Side-Chain Substitutions in a Minibinder Against a DUF397 Protein

The starting design is a helical minibinder of 92 residues, modelled against a DUF397 domain-containing protein. All structures and binding outcomes described here are computational estimates, and none has been measured.

Target sequence: MHHPIPDGVHDEVRNGMPARELGRQDWHRPWSDDAGGACVEVKKLADGRVAVRQSTDPDGPALLFTPREMTSFLAGVKAGEADFLL

Starting binder sequence: MSEEEFEKLLASLLFTAIFGHMAKHGVSSYNLMLSIFAIHFLVKVMSPEKRRELAKEVLDYYENNPEILEYFSPKTRETIKRDIEKLRKKVS

The predicted pose of the binder on its target:
């Protein structure tokens, strides 16, 4: 008899939860520069969502983006939709 | 304070306000999503006059939405409070 391990069941990952609860590893700063203030750090979650935190508050809230939201954002940037800023 | 210091202070407080707003209300808006990835750049390319206008809006936001500070760590809350006072002095 096998007892199923709830392997696919994680703690409820919710928007606004403390970012430290997502672990300290695998946070990246793809837009890092010398700004000195809050920078965006991102982490790909096992369920495909992307968590975003402030680099200056790793214990603060994590924002959760769906894969669709991230795909739409990146597609817009690649399509030049933010180029008026240049 | 220098214009560069003002720019960084404003960008940091605006970024934090958007973060608190999205923590409370969710991240369903693509425009808010774009904002958190681009805010430092957007503030950097603004005119000084536009930065001052935005600073007043940011200060008004924190005054009218004090509850967003509850989402941040105690250390970060104290930093936010000090930075608000610095920004207020600059634009008063």
């Amino acid at each position: 008899m096998h007892h199923p391990i709830p392997d696919g069941v994680h703690d409820e990952v919710r928007n606004g939860m403390p970012a430290r609860e997502l672990g300290r590893q695998d946070w990246h700063r793809p837009w890092s520069d010398d700004a000195g203030g809050a920078c965006v750090e991102v982490k790909k979650l096992a369920d495909g969502r992307v968590a975003v935190r402030q680099s200056t508050d790793p214990d603060g809230p994590a924002l959760l983006f769906t894969p669709r939201e991230m795909t739409s954002f990146l597609a817009g940037v690649k399509a030049g939709e933010a180029d008026f800023l240049l | 304070m220098s214009e560069e210091e003002f720019e960084k202070l404003l960008a940091s407080l605006l970024f934090t306000a958007i973060f608190g707003h999205m923590a409370k209300h969710g991240v369903s808006s693509y425009n808010l999503m774009l904002s958190i990835f681009a805010i430092h750049f957007l503030v950097k390319v603004m005119s000084p006059e536009k930065r001052r206008e935005l600073a007043k809006e940011v200060l008004d936001y924190y005054e009218n939405n004090p509850e967003i500070l509850e989402y941040f760590s105690p250390k970060t809350r104290e930093t936010i409070k000090r930075d608000i006072e610095k920004l207020r002095k600059k634009v008063s």

The binder's first helix lays Phe15, Phe19 and Met22 across the target's strands. From the second helix, Met33 and Phe37 reach a hydrophobic patch around target Phe65 and Phe73. Further along the binder, Tyr71 and Phe72 rest on target Pro61, while Ser73 and Thr76 form hydrogen bonds with target Asp57.

Trial 1. Four binder substitutions come together: phenylalanine 15 to lysine, glycine 26 to isoleucine, phenylalanine 37 to aspartate and histidine 40 to arginine. The bottom line is far poorer predicted binding, and no reliable pose emerges. Binder Phe37 ordinarily sits among target Trp31, Val40, Val42, Phe65 and Phe73. Burying a carboxylate there is probably costly, although any of the four changes could contribute.

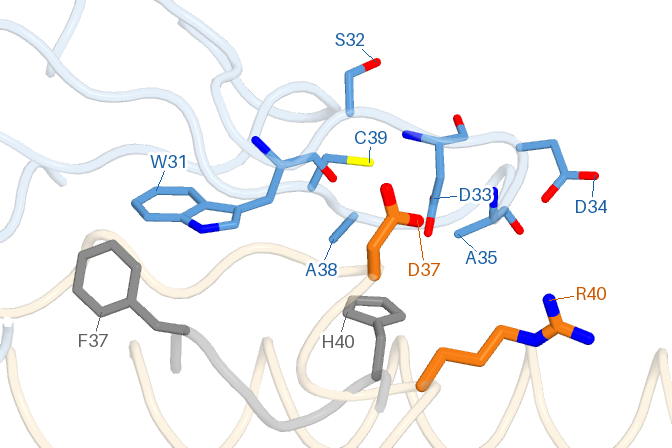
Phenylalanine 37 to aspartate and histidine 40 to arginine are overlaid on the earlier pose near target Trp31, Asp34 and Ala38, with old side chains gray, new ones orange and target residues blue. Only one of the repeated predictions is pictured each time, with dashes for its possible hydrogen bonds; only those that persist from model to model count as bonds in the text.

Trial 2. Changing threonine 76 to tryptophan is expected to leave binding about unchanged. The indole gives up threonine's hydrogen bond to target Asp57, forms one to Gln54 and lies against Thr56 and Asp57. Binder His40 also loses its bond to the backbone of target Ala38. Gains and losses appear to cancel, and threonine stays.

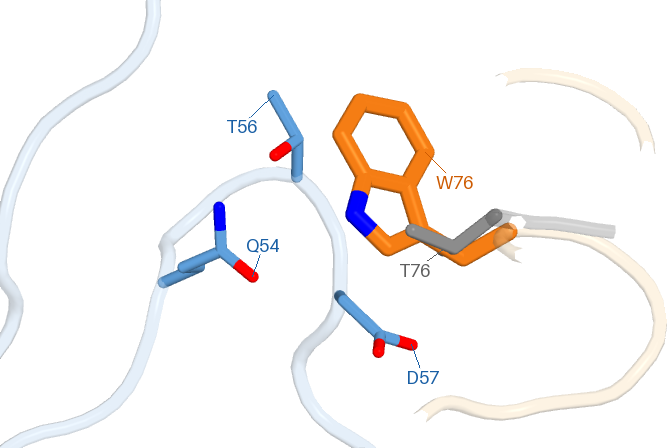
Threonine 76 to tryptophan is shown beside target Gln54, Thr56 and Asp57.

Trial 3. For phenylalanine 19 to alanine, methionine 22 to tyrosine, tyrosine 30 to asparagine and phenylalanine 37 to valine, the computed verdict is worse binding. In the starting design, binder Phe19 covers target Val52, Arg53, Gln54, Pro61 and Leu63. Shrinking both it and binder Phe37 plausibly hollows out the interface, but the variant's placement is too uncertain to confirm this.

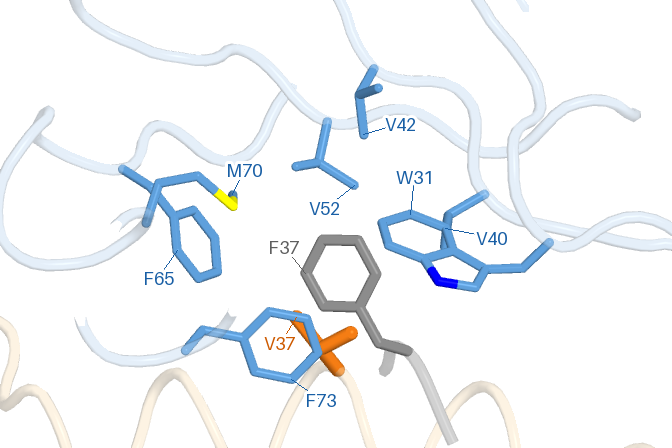
Phenylalanine 37 to valine is shown among target Trp31, Val40, Phe65 and Phe73.

Trial 4. Changing methionine 33 to aspartate is expected to make binding weaker. Methionine lies against target Phe65, Glu69, Met70 and Phe73. The variant has no dependable pose, but a short, negatively charged side chain seems ill suited to hydrophobic neighbours and a nearby glutamate.

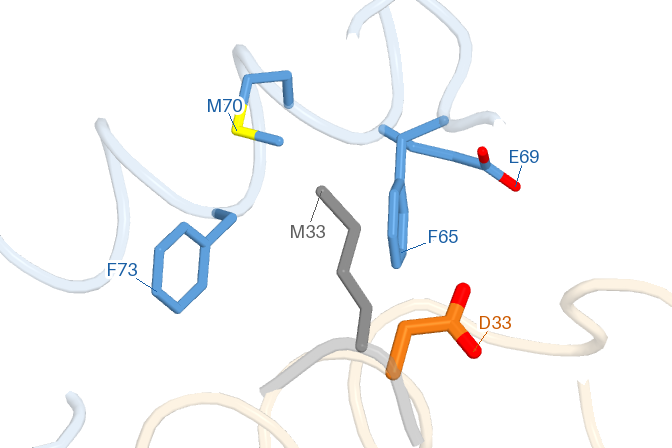
Methionine 33 to aspartate appears with target Phe65, Glu69, Met70 and Phe73.

Trial 5. The variant with phenylalanine 41 to tryptophan, phenylalanine 72 to threonine, serine 73 to histidine and threonine 76 to arginine is predicted to bind less tightly than the best design so far. It removes both hydroxyl groups that bond to target Asp57, along with a ring resting on target Pro61. These losses may matter, though the new contacts cannot be assigned with confidence.

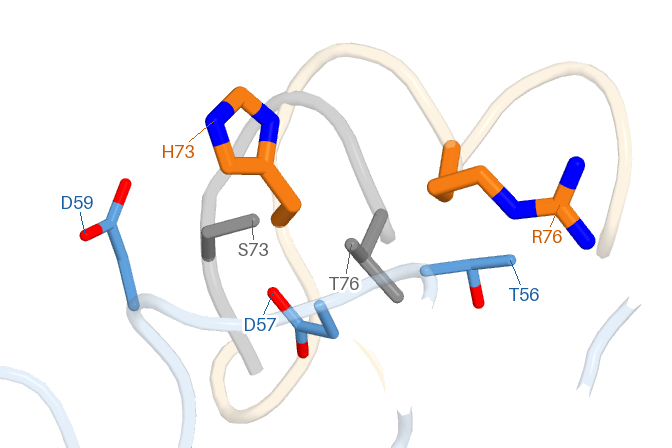
Threonine 76 to arginine and serine 73 to histidine appear near target Thr56, Asp57 and Asp59.

Trial 6. When phenylalanine 19 to tyrosine, methionine 22 to phenylalanine, alanine 23 to proline and threonine 76 to serine are introduced, predicted binding declines sharply. No trustworthy pose results. Proline may distort the first helix where it meets target Pro61, and the bulkier residues may crowd target Leu63, but these effects cannot be separated.

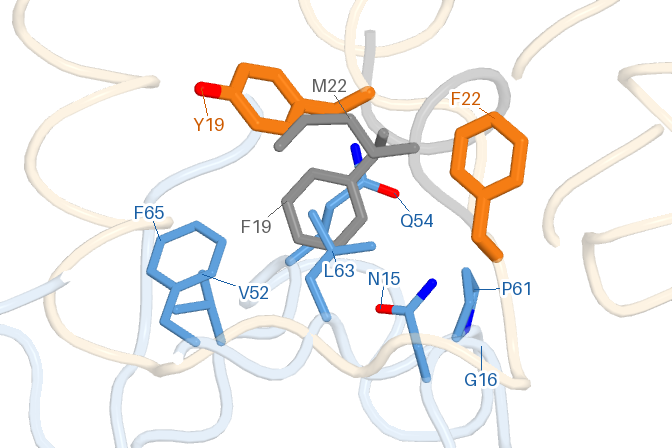
Phenylalanine 19 to tyrosine and methionine 22 to phenylalanine are overlaid on the earlier pose near target Asn15, Val52, Leu63 and Phe65.

Trial 7. The net result of tyrosine 71 to threonine is essentially unaffected predicted binding. Threonine still touches target Pro61, suggesting that this contact does not require a ring. Elsewhere, binder Leu34 gains target Phe84, while hydrogen bonds from binder Thr16 and the Ser73 backbone disappear. The substitution is not kept.

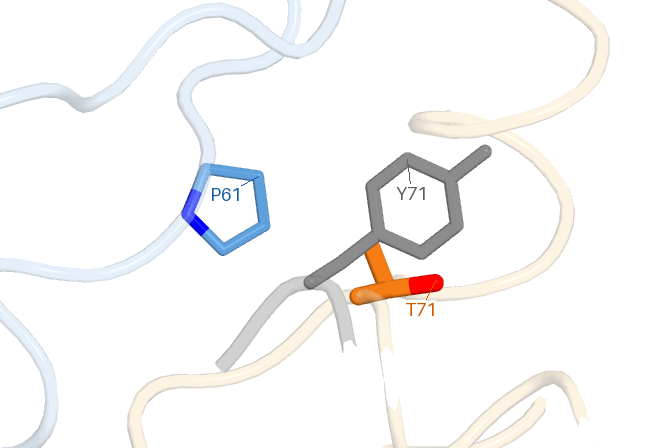
Tyrosine 71 to threonine is shown beside target Pro61.

Trial 8. On its own, glycine 26 to isoleucine is expected to weaken binding. This loop glycine only grazes target Asn15, and the variant cannot be placed reliably, so contacts do not explain the result. The loop may need a backbone conformation that glycine adopts more easily than a branched residue does.

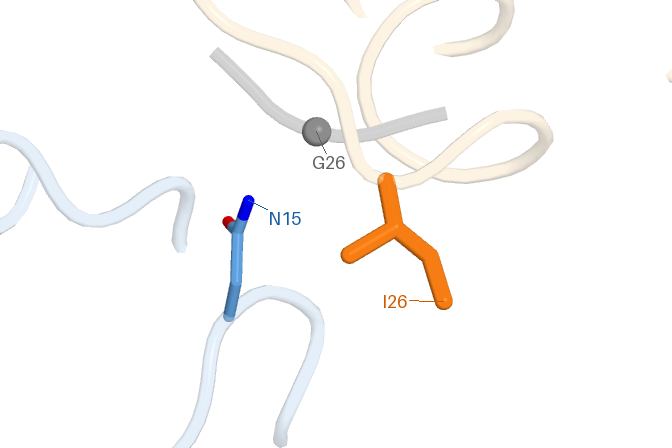
Glycine 26 to isoleucine is shown beside target Asn15.

Trial 9. For methionine 33 to tryptophan, the computed verdict is improved binding. The indole keeps contact with target Phe73 and reaches Ala82, leaving Phe65, Glu69 and Met70. Set beside the aspartate result, this suggests a preference for hydrophobic bulk. Contacts explain the gain only partly, since binder Met22 and Ile36 lose target Phe65, and binder His40 loses its hydrogen bond. This variant replaces the start as the best design so far.

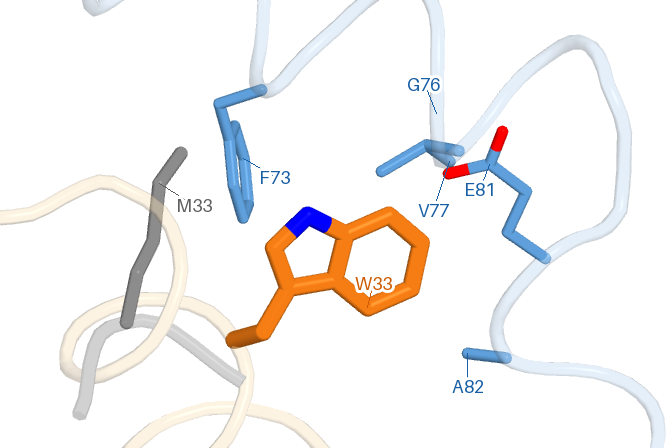
Methionine 33 to tryptophan appears near target Phe73, Val77 and Ala82, with the old binder overlaid on the new pose.

Trial 10. Adding phenylalanine 15 to glutamine is expected to make binding tighter. Phenylalanine simply lies against target Ala38, Val40 and Gln54. Glutamine stays against Ala38 and forms hydrogen bonds with its backbone and with Gln54, probably satisfying polar groups that a ring can only cover. Binder His40 regains its bond, although Ala23 leaves target Pro61. Gln15 is carried forward.

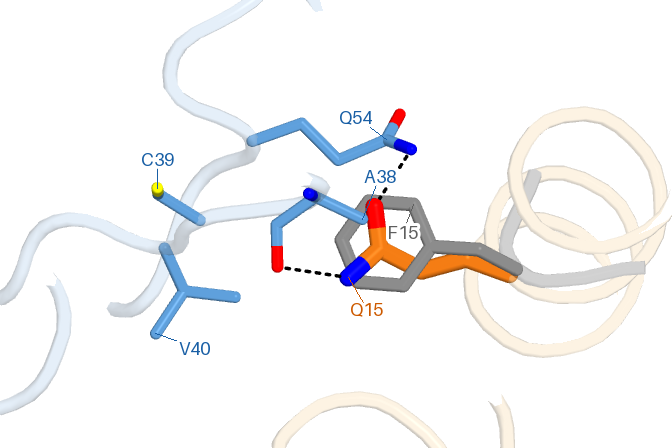
Phenylalanine 15 to glutamine appears with target Ala38, Cys39, Val40 and Gln54.

Trial 11. The variant with serine 29 to tryptophan, phenylalanine 41 to proline, tyrosine 71 to phenylalanine and phenylalanine 72 to arginine is predicted to bind more tightly than the best design so far. Binder Arg72 keeps the contact with target Pro61 while adding a salt bridge to Asp57 and a hydrogen bond to Gln54. Binder Phe71 adds target Gly16, Trp29 touches target Phe73 as serine does, and Pro41 gives up target Leu85. The arginine may outweigh hydrogen bonds lost from binder His40 and Ser73, but its contribution is not isolated. All four substitutions are kept.

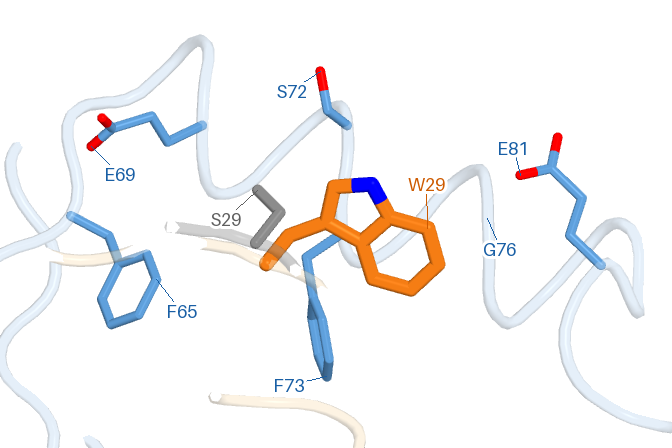
Serine 29 to tryptophan is shown near target Glu69, Ser72, Phe73 and Gly76.

Trial 12. When valine 27 is changed to tryptophan, predicted binding falls steeply. Valine, in a binder loop, fits against target Leu63 and Phe65. Tryptophan keeps Phe65 but trades Leu63 for Glu69. The large ring may be unable to settle into valine's hydrophobic niche, though this modest exchange hardly accounts for so large a decline. Valine stays.

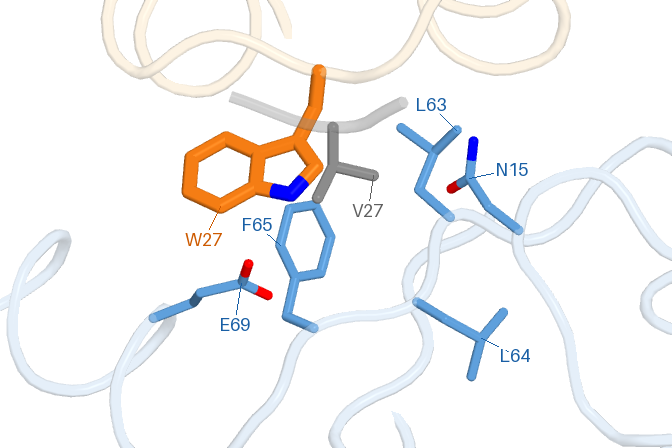
Valine 27 to tryptophan appears with target Leu63, Phe65 and Glu69.

Trial 13. The net result of returning phenylalanine 71 to tyrosine is about the same predicted binding. Both rings lie against target Gly16 and Pro61, so the hydroxyl seems to add little. Phenylalanine is retained.

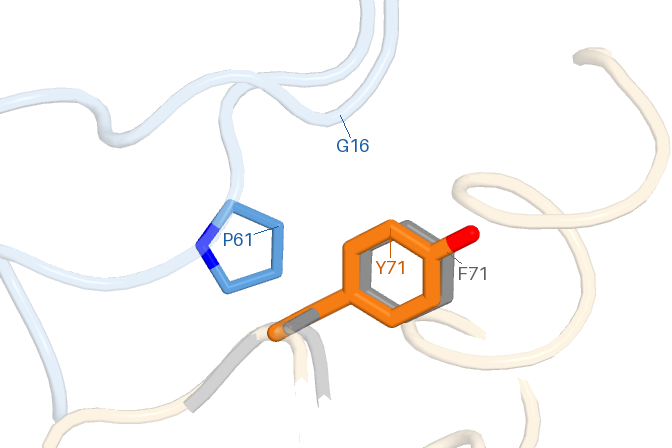
Phenylalanine 71 to tyrosine is shown beside target Gly16 and Pro61.

Trial 14. Together, phenylalanine 19 to tyrosine, alanine 23 to lysine, leucine 32 to arginine and threonine 76 to serine are expected to weaken binding greatly. Binder Ala23 touches target Pro61, and Leu32 touches target Phe65 and Phe73, so long, charged replacements may fit poorly. Without a credible pose this remains an inference. Binder Tyr19 and Ser76 also occur in trial 6, but neither is tested alone. The set is dropped.

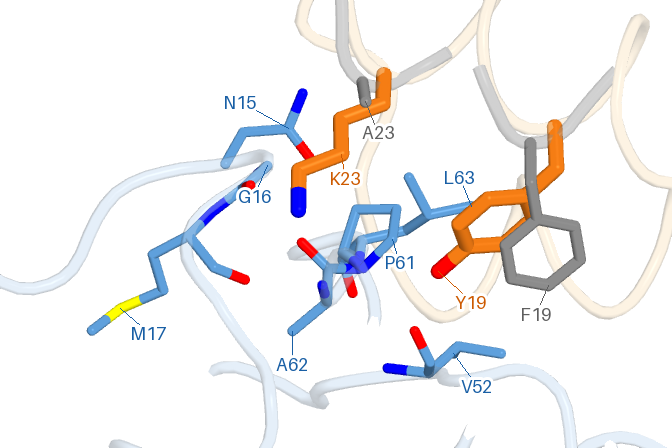
Phenylalanine 19 to tyrosine and alanine 23 to lysine are overlaid on the earlier pose near target Gly16, Val52, Pro61 and Leu63.

Trial 15. Combining tryptophan 29 to serine, tryptophan 33 to methionine, isoleucine 39 to proline and leucine 42 to lysine makes the modelled binding tighter. The binder shifts on the target. Its Ser29 makes no lasting contact, but Tyr30 now meets target Phe73. Binder Met33 lies on target Phe65 and Phe73, whereas the outgoing tryptophan lies on Ala82 and Leu85. Binder Lys42 gains target Leu85, Pro39 merely brushes target Ala38, and Val27 loses its strand contacts. The gain may reflect the new seating as a whole, which would explain why the tryptophan favored in trial 9 is now dispensable. All four substitutions are kept.

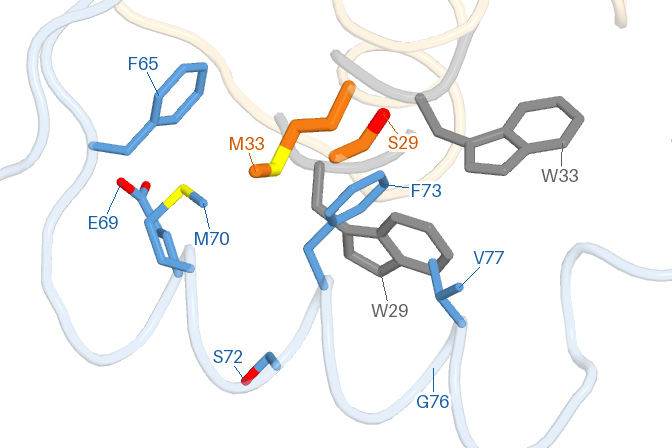
Tryptophan 33 to methionine and tryptophan 29 to serine appear near target Phe65, Met70 and Phe73.

Trial 16. The variant with glutamine 15 to tyrosine, tyrosine 30 to tryptophan, methionine 33 to isoleucine and phenylalanine 37 to tyrosine is predicted to bind far less tightly than the best design so far. The pose moves again. Binder Tyr15 touches target Ala38, Val40 and Gln54 without glutamine's hydrogen bonds, and positions 30, 33 and 37 all lose stable contact, including with target Phe73. Losing both polar and hydrophobic anchors probably explains the decline, though no single substitution can be blamed.

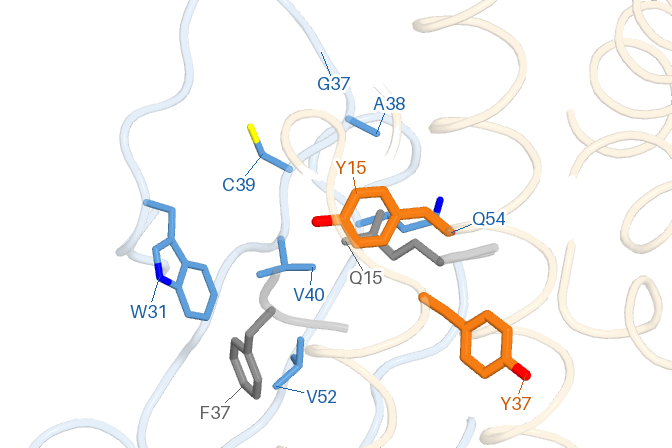
Glutamine 15 to tyrosine and phenylalanine 37 to tyrosine appear near target Trp31, Ala38, Val40 and Gln54.

The best design overall comes from trial 15. It has a confidently modelled interface and is predicted to bind far better than the start, from which it differs by Gln15, Pro39, Pro41, Lys42, Phe71 and Arg72.

Final binder sequence: MSEEEFEKLLASLLQTAIFGHMAKHGVSSYNLMLSIFAPHPKVKVMSPEKRRELAKEVLDYYENNPEILEFRSPKTRETIKRDIEKLRKKVS

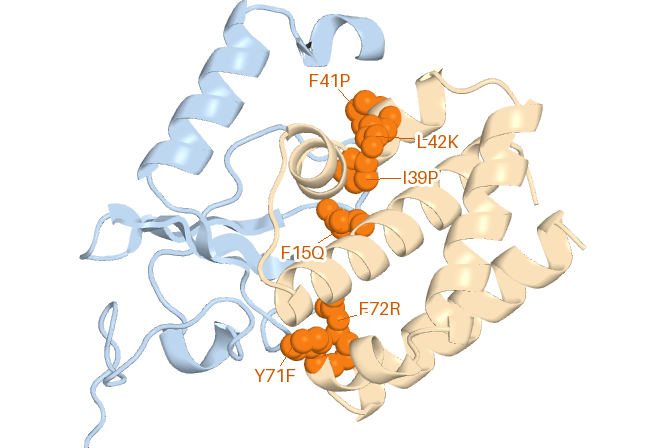
The final complex shows the target in pale blue and the binder in pale orange, with side chains that differ from the start as orange spheres.

Against this target, the predictions favor a hydrophobic core bordered by specific polar contacts. Binder Phe19 and Met22 cover the strands around target Leu63, while binder Tyr30, Met33, Leu34 and Phe37 surround target Phe73. At the border, the predictions favor glutamine at binder position 15, bridging the target's Ala38 backbone and Gln54. The best design also presents Arg72 and Thr76 to target Asp57. Binder position 33 accepts methionine or tryptophan depending on its neighbours, and positions 71 and 76 tolerate some variation.

The predictions disfavor aspartate at binder position 33, isoleucine in place of Gly26 and tryptophan in place of Val27. Less certainly, because the evidence comes from combined substitutions, they also disfavor shrinking Phe19 or Phe37, making either more polar, and placing proline or lysine at position 23 in the first helix.